# Mutating a minibinder against an HTH luxR-type protein

The target is an HTH luxR-type domain-containing protein from Couchioplanes caeruleus: MVVGDRPAVRVLVVAADLVRGAGLASLLRRAGGIDVIGETCEESAALRQASDDRPDVVVLDGPSWWAGRACAAVSAHGPVLLVGDRAPRPHAAGHLVAGEFSVAELAGSVRRIAAGRRSAPPKIPTTTRFGLSRREGEVMEHVLRGVDNGEIAQRLFISEKTVKNHVNHIFRKLRARTRAEAIARWLGLAVTS

The starting binder: SAEYERGFRRLEDEAGDPRRLDRAFEYWVAKMYRDYRAGRLSRSDLDILQAAFVDLYLRLRAQ

Predicted complex (target, then binder):
Amino acid sequence: MVVGDRPAVRVLVVAADLVRGAGLASLLRRAGGIDVIGETCEESAALRQASDDRPDVVVLDGPSWWAGRACAAVSAHGPVLLVGDRAPRPHAAGHLVAGEFSVAELAGSVRRIAAGRRSAPPKIPTTTRFGLSRREGEVMEHVLRGVDNGEIAQRLFISEKTVKNHVNHIFRKLRARTRAEAIARWLGLAVTS
Amino acid sequence: SAEYERGFRRLEDEAGDPRRLDRAFEYWVAKMYRDYRAGRLSRSDLDILQAAFVDLYLRLRAQ
Repeated sequence: MVVGDRPAVRVLVVAADLVRGAGLASLLRRAGGIDVIGETCEESAALRQASDDRPDVVVLDGPSWWAGRACAAVSAHGPVLLVGDRAPRPHAAGHLVAGEFSVAELAGSVRRIAAGRRSAPPKIPTTTRFGLSRREGEVMEHVLRGVDNGEIAQRLFISEKTVKNHVNHIFRKLRARTRAEAIARWLGLAVTS
Repeated sequence: SAEYERGFRRLEDEAGDPRRLDRAFEYWVAKMYRDYRAGRLSRSDLDILQAAFVDLYLRLRAQ
């Protein structure tokens, strides 16, 4: 983590889909060194925010027909990272192919564009979980899928009592009081870097 | 995507009942994972959707 050494990269997220925009913003905020200063799903709002707030990078996510138009409009106010299909975009400073990038690649592309470089795919495997044992990790994967403790016991060839013990240990490590809270904390800590 | 957008907005409707909120959140996370395993979501789509729903859930639970 770089603390106080460099100013955070200021990012505007523009996404045709509300949920994708919220998700991209969340992933970028968790990556460190990135300040998401705005989110919008409207081209006119994107143009106003890019002009007014002067982001270091604009992340555009959406279907090709929409993203191309939005990119052309916004690129005058800051470099654009497109998240979309493989089609080349002359106005974009970088491009991530939808479905073919990691969180680390998203954050790395933003940082490179902010530094004045065109994006090239990096590659660093993501890792790091807080302290679950290997067995606890297996149990947690089933919890994420909505599998109840009895079925977890069957799938892992252990007693339901043993599953309850693992679940209790998982909750303690995650400081969670409910299953939903455990899921939220686990997923919220899955972002690397 | 339209389905996840509707689910995302409807999660806010459950904010007044912590038990309903928890159940709805668990449902959507489980569905995302099933869709991913079935090949209907890419890994990056899964990461994006989970991040969105987790942040919303945590904000609503804190109310």

Every structure and binding outcome here comes from computation, not measurement.

## Trial 1

What is the predicted effect of the binder mutations E26I+F53L? Very unfavourable: modelled binding suffers badly, and the starting design remains the incumbent, the best so far.

Binder E26 lies against target R179 and A180 and hydrogen-bonds to the A180 backbone, while binder F53 rests on target V19. The variant cannot be placed reliably on the target. Isoleucine cannot supply that hydrogen bond and leucine is smaller than phenylalanine, so either mutation could be responsible.

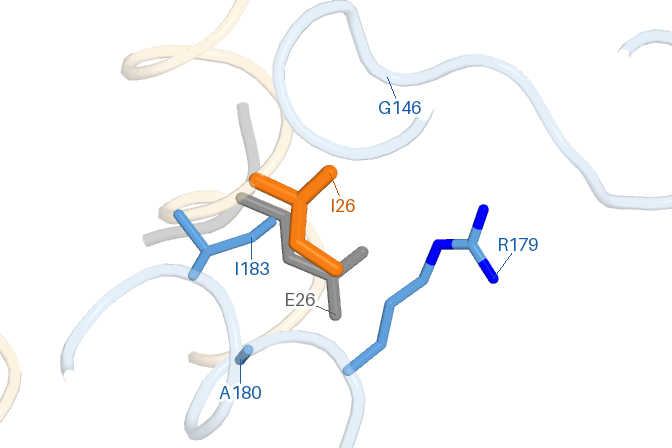
E26I beside target G146, R179, A180 and I183, with the old side chain gray, the new one orange and target residues blue. In every panel, a dashed line is a polar contact in that particular model; a bond that most other predictions lack is treated as absent in the text.

## Trial 2

Does predicted binding go up, down or stay flat with E5Q+Y33K? Up, and this variant becomes the incumbent.

In the binder's first helix, E5 touches target V19 but sits near the like charge of target D17. Neutral Q5 hydrogen-bonds to D17 instead. In the second helix, binder Y33 and A30 both touch target R145 beforehand, whereas K33 has no lasting partner and A30 lets go. Relief of the repulsion is a plausible cause, though the two mutations are not separated.

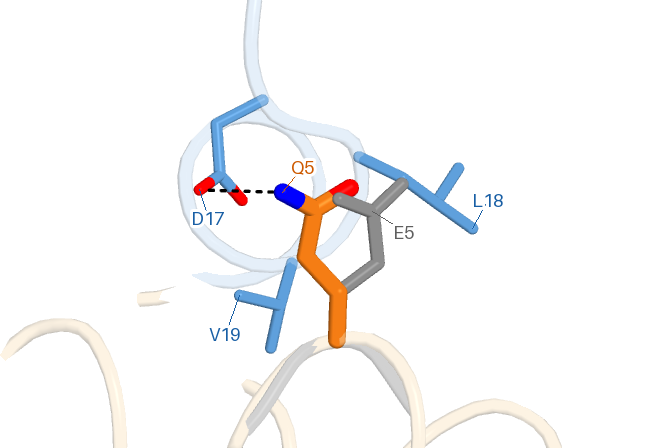
E5Q near target D17, L18 and V19, with the old binder overlaid on the new pose.

## Trial 3

Is S44G predicted to be a help, a hindrance or neither? A major hindrance, so serine stays.

Binder S44, early in the third helix, hydrogen-bonds to the backbone of target G99 and nestles against G99 and F101. Glycine only grazes F101. Having no side chain, it probably leaves this target loop unsupported, and its flexibility may also loosen the helix.

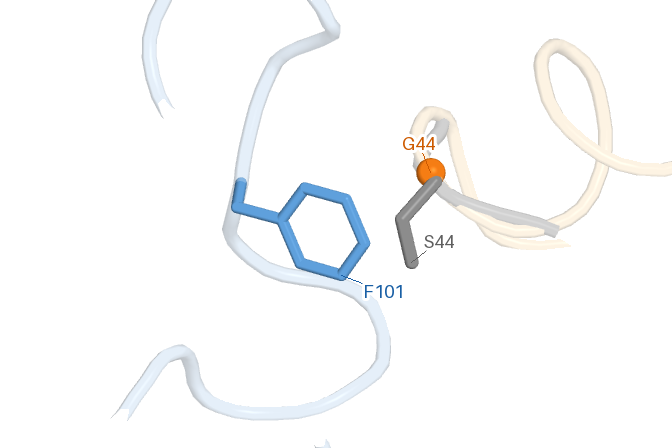
S44G beside target F101, with the old binder overlaid on the new pose.

## Trial 4

How would you characterise the modelled effect of A51G+A52V on binding? Strongly unfavourable, and the incumbent stands.

These third-helix alanines fit against a target helix, binder A51 at G23 and L27 and binder A52 at V19 and A22. The variant yields no dependable bound structure. Glycine removes a methyl group, valine adds branched bulk, and both favour helices less than alanine does. Either could spoil a close fit.

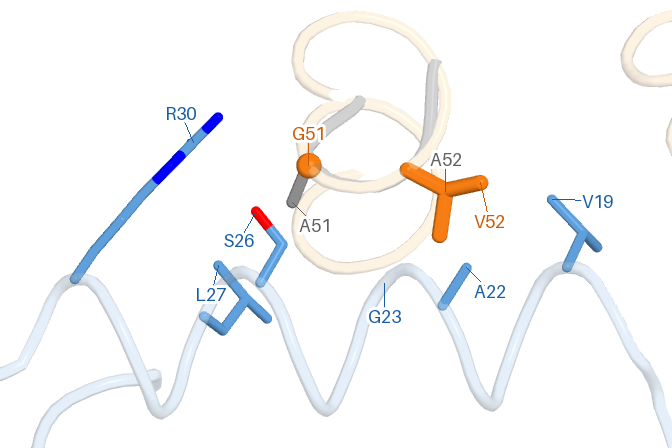
A51G+A52V overlaid on the earlier design's pose, with target V19, A22, G23, S26, L27 and R30.

## Trial 5

Up, down or flat: where does S44I+D55E take predicted binding? Up, and both mutations are carried forward.

Binder I44 gives up serine's hydrogen bond but spreads along the target loop, adding S102 and V103 to G99 and F101. Binder D55 simply touches target S26, while the longer E55 hydrogen-bonds to it and forms a salt bridge with target R29. Binder L49 loses target V19. Wider nonpolar cover and better polar pairing could each contribute.

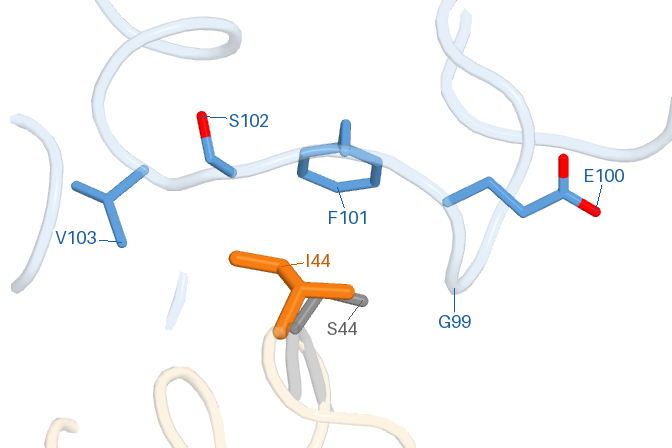
S44I along target G99, E100, F101, S102 and V103, with the old binder overlaid on the new pose.

## Trial 6

What is your verdict on A51Y+L58Y for predicted binding: help, hindrance or neither? A severe hindrance, and neither mutation is kept.

Binder A51 sits against target G23 and L27, but Y51 meets L27 and R30. Binder L58 touches target A184, L189 and V191, while Y58 finds no stable contact. The binder shifts, its D22 and F25 leaving target A180 and its L49 regaining V19. A ring may be too large opposite G23, although the loss at position 58 could matter as well.

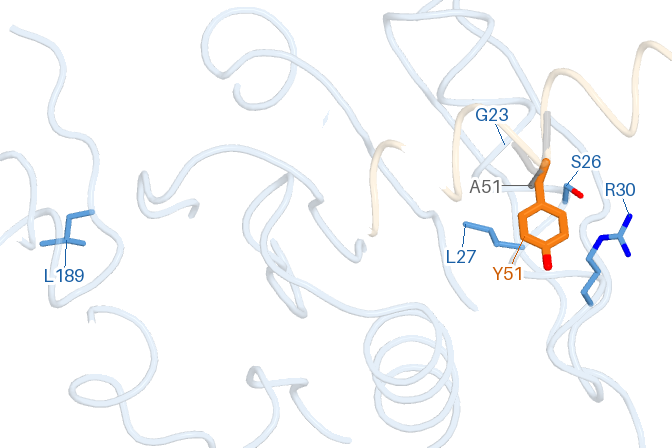
A51Y among target G23, S26, L27, R30 and L189.

## Trial 7

What effect is I44L+I48W expected to have on binding? A very unfavourable one, leaving the incumbent in place.

Binder I44 covers the target from G99 to V103, and binder I48, a turn further along the helix, fits against target R20, G23 and L24. With both replaced, no trustworthy pose emerges. Tryptophan plausibly overfills the space beside G23, but leucine's different branching cannot be cleared of blame.

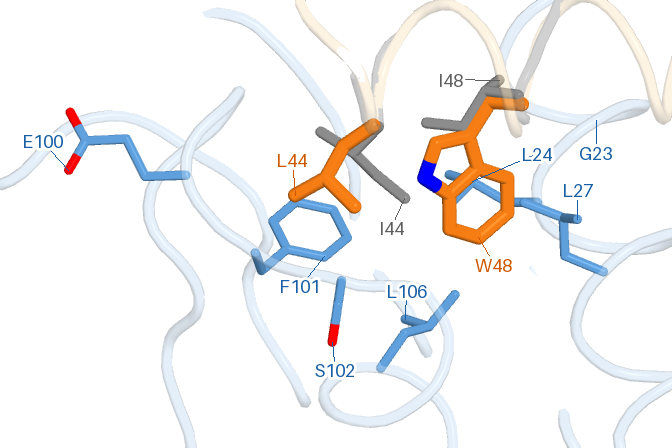
I44L+I48W overlaid on the earlier design's pose, with target G23, L24, L27, E100, F101, S102 and L106.

## Trial 8

Does F25V send modelled binding up, down or neither way? Up, making this the new incumbent.

Binder F25, in the second helix, presses on target A180, I183 and A184, whereas V25 makes no persistent contact. The pose shifts, and binder D22 and E26 lose target A180 and R179 respectively. Elsewhere, binder Q5 trades target V19 for a hydrogen bond to the L18 backbone, binder R9 reaches L18, and binder L49 returns to V19. Removing the ring may let the binder settle better around L18, so a contact is not necessarily an asset.

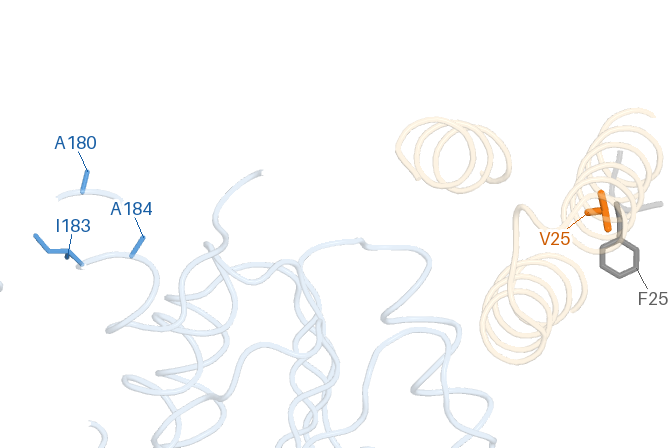
F25V with target A180, I183 and A184.

## Trial 9

Would I48T help predicted binding, hinder it or do neither? It hinders, and isoleucine is retained.

Binder T48 touches the same target residues as I48, namely R20, G23 and L24, so the partners alone do not explain the decline. Threonine is smaller and more polar, and probably fills this site less well while partly burying a hydroxyl group.

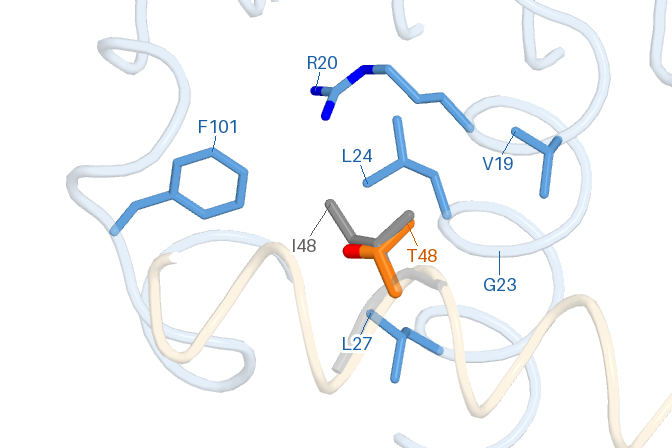
I48T among target V19, R20, G23, L24, L27 and F101.

## Trial 10

How would you describe the effect of F8Y on computed binding? Neutral: it is essentially unaltered, and the incumbent keeps F8.

Either ring at this position in the binder's first helix lies against target L18, V19 and A22. The shared aromatic surface seems to do the work, with the added hydroxyl tolerated but unrewarded.

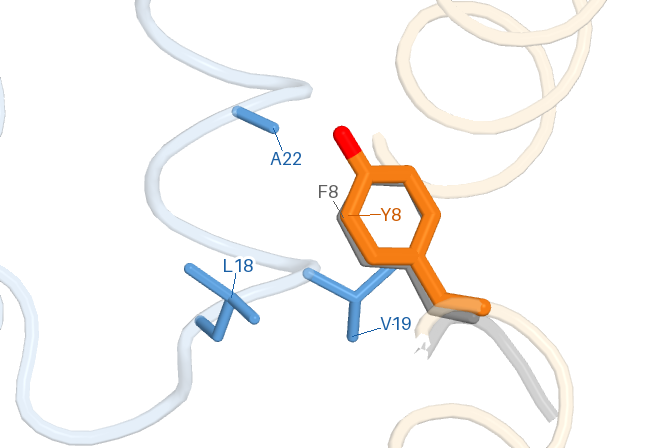
F8Y beside target L18, V19 and A22.

## Trial 11

Is predicted binding up, down or flat after Y4F+Q5L? Flat, so neither mutation is adopted.

Binder position 4 only brushes target V19 with either ring. Binder Q5 touches target D17 and L18 and hydrogen-bonds to the L18 backbone, while L5 keeps only the nonpolar contact with L18. That bond therefore looks dispensable. Both residues are uncharged, which fits the idea that avoiding repulsion from D17 matters more.

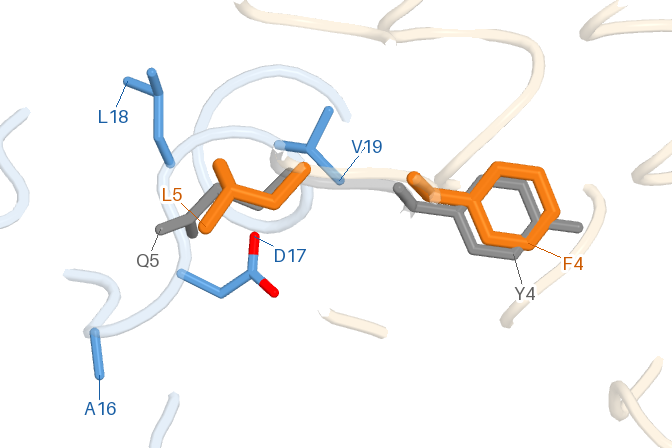
Y4F+Q5L near target A16, D17, L18 and V19.

## Trial 12

Help, hindrance or neither: what is the prediction for D47E? Neither, really, and the incumbent is unchanged.

Binder D47, in the third helix, scarcely reaches target L27 and V103, and E47 does no more. Binder R9 slips off target L18 without apparent cost. A longer acid presumably has little to offer these nonpolar neighbours.

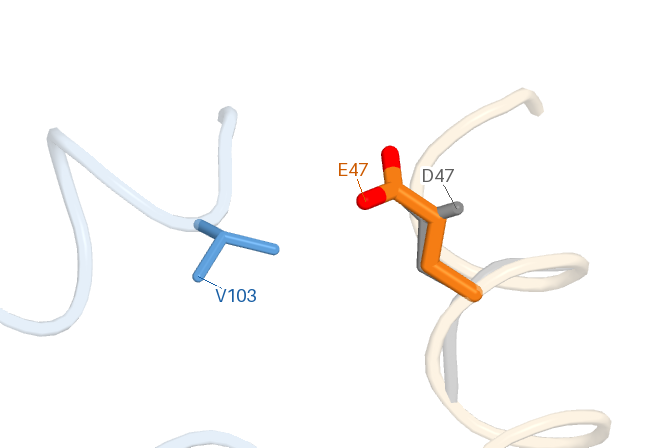
D47E near target V103, with the old binder overlaid on the new pose.

## Trial 13

How does F53D affect modelled binding? Very unfavourably, so phenylalanine stays.

Binder F53 rests on target V19, but D53 holds no steady contact. Binder F8 also loses target L18 and A22, and binder Q5 loses its bond to L18. New contacts from binder Y36 to target R135, L156 and F157 do not compensate. Replacing a large hydrophobe with a charge probably disrupts the patch over V19, and perhaps the packing of the binder's own helices.

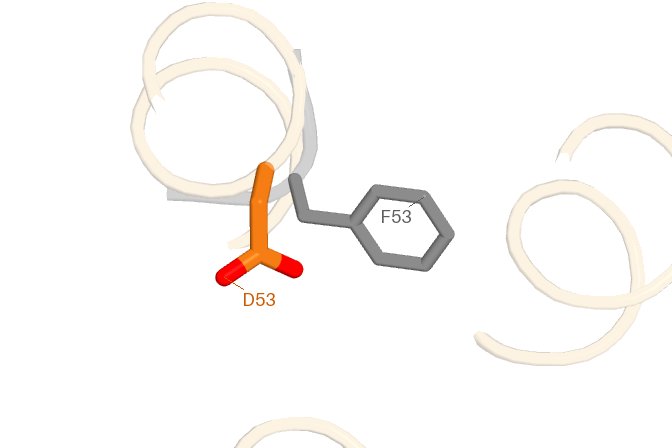
F53D, with the old binder overlaid on the new pose and no target residue near enough to draw.

## Trial 14

With R9Y+L49Y, is expected binding up, down or flat? Flat, and the incumbent carries on.

Binder Y9 touches target L18 just as R9 does. Binder Y49 keeps leucine's contact with target V19 and adds R20. Both sites seem to have room for a ring, but the extra surface brings no net predicted gain.

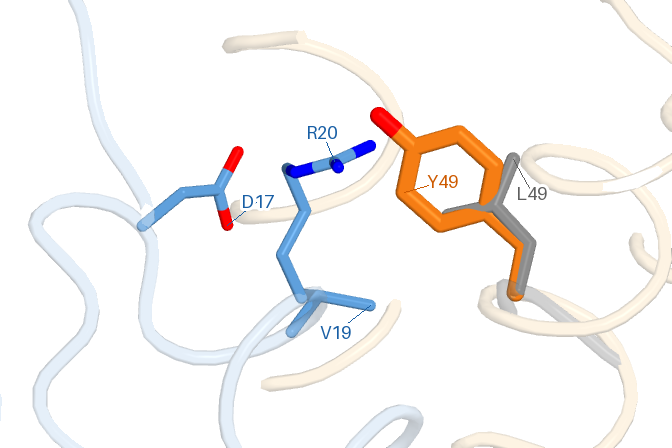
L49Y beside target D17, V19 and R20.

## Trial 15

Does the prediction make S42A+I44F a help, a hindrance or neither? A serious hindrance, and both mutations are dropped.

Binder S42, in the loop before the third helix, lies against target G99, which A42 hardly reaches. Binder F44 keeps isoleucine's contacts with target F101, S102 and V103 and adds L24, L27 and L106, but loses G99. The ring may wedge the binder away from G99, or serine's hydroxyl may be missed. More partners need not mean a better fit.

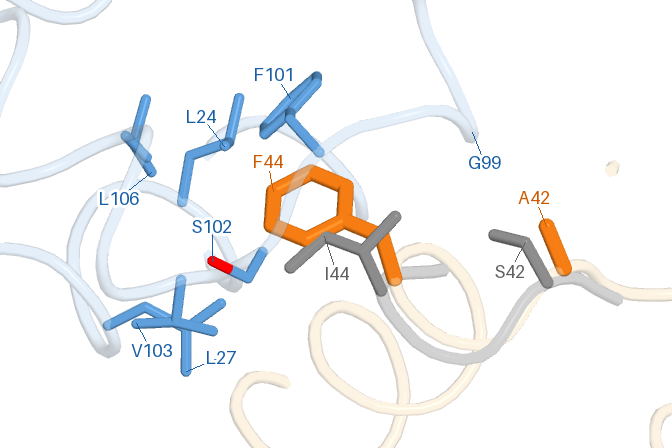
S42A+I44F among target L24, L27, G99, F101, S102, V103 and L106.

## Trial 16

What is the computed effect of F8Y+E55D on binding? Neutral, so the incumbent holds.

Binder Y8 keeps target L18 and V19 but loses A22. Binder D55 still hydrogen-bonds to target S26, and its salt bridge goes to R30 in place of R29. Since F8Y alone is neutral, either acid appears adequate. This suggests that S44I drove the gain in trial 5, though it is never tested alone.

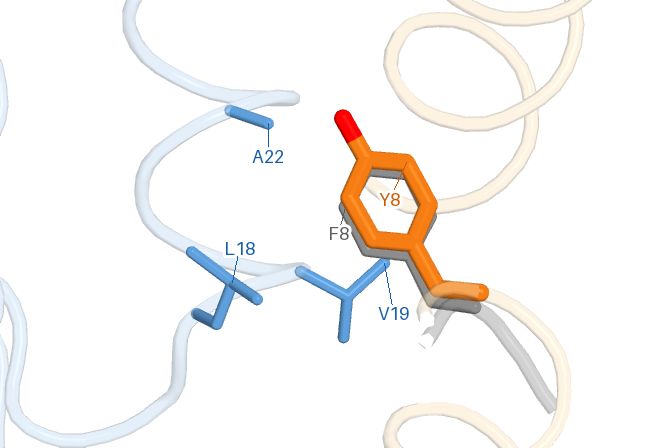
F8Y with target L18, V19 and A22.

## What the target wants

The best design carries E5Q+F25V+Y33K+S44I+D55E and is predicted to bind far better than the start, with a confidently modelled interface.

Its sequence: SAEYQRGFRRLEDEAGDPRRLDRAVEYWVAKMKRDYRAGRLSRIDLDILQAAFVELYLRLRAQ

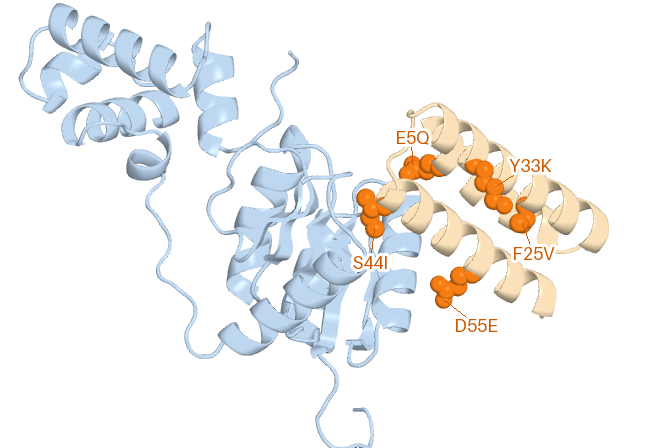
The final complex, with the target pale blue, the binder pale orange and side chains that differ from the start as orange spheres.

The predictions favour a binder whose first and third helices grip the target helix from L18 to R30 and the stretch from G99 to V103. Binder I44 and I48 supply medium-sized, branched hydrophobes, with S42 beside target G99. Binder F8 and F53 bring rings to target V19, and tyrosine serves equally at position 8. Small A51 and A52 allow the helices to approach closely.

Around that core, the models favour an uncharged residue at binder position 5 near target D17, and either acid at 55 near target S26, R29 and R30. Binder D45 pairs with target R20, though it is never varied. Binder positions 4, 9, 47 and 49 tolerate the substitutions tried, and valine is preferred to phenylalanine at 25, despite losing contact around target A180.

The clearest things to avoid in the binder are glycine at 44, threonine at 48 and aspartate at 53. Large rings at 44, 48, 51 or 58, and glycine at 51 or valine at 52, also look risky, although that evidence comes only from paired mutations.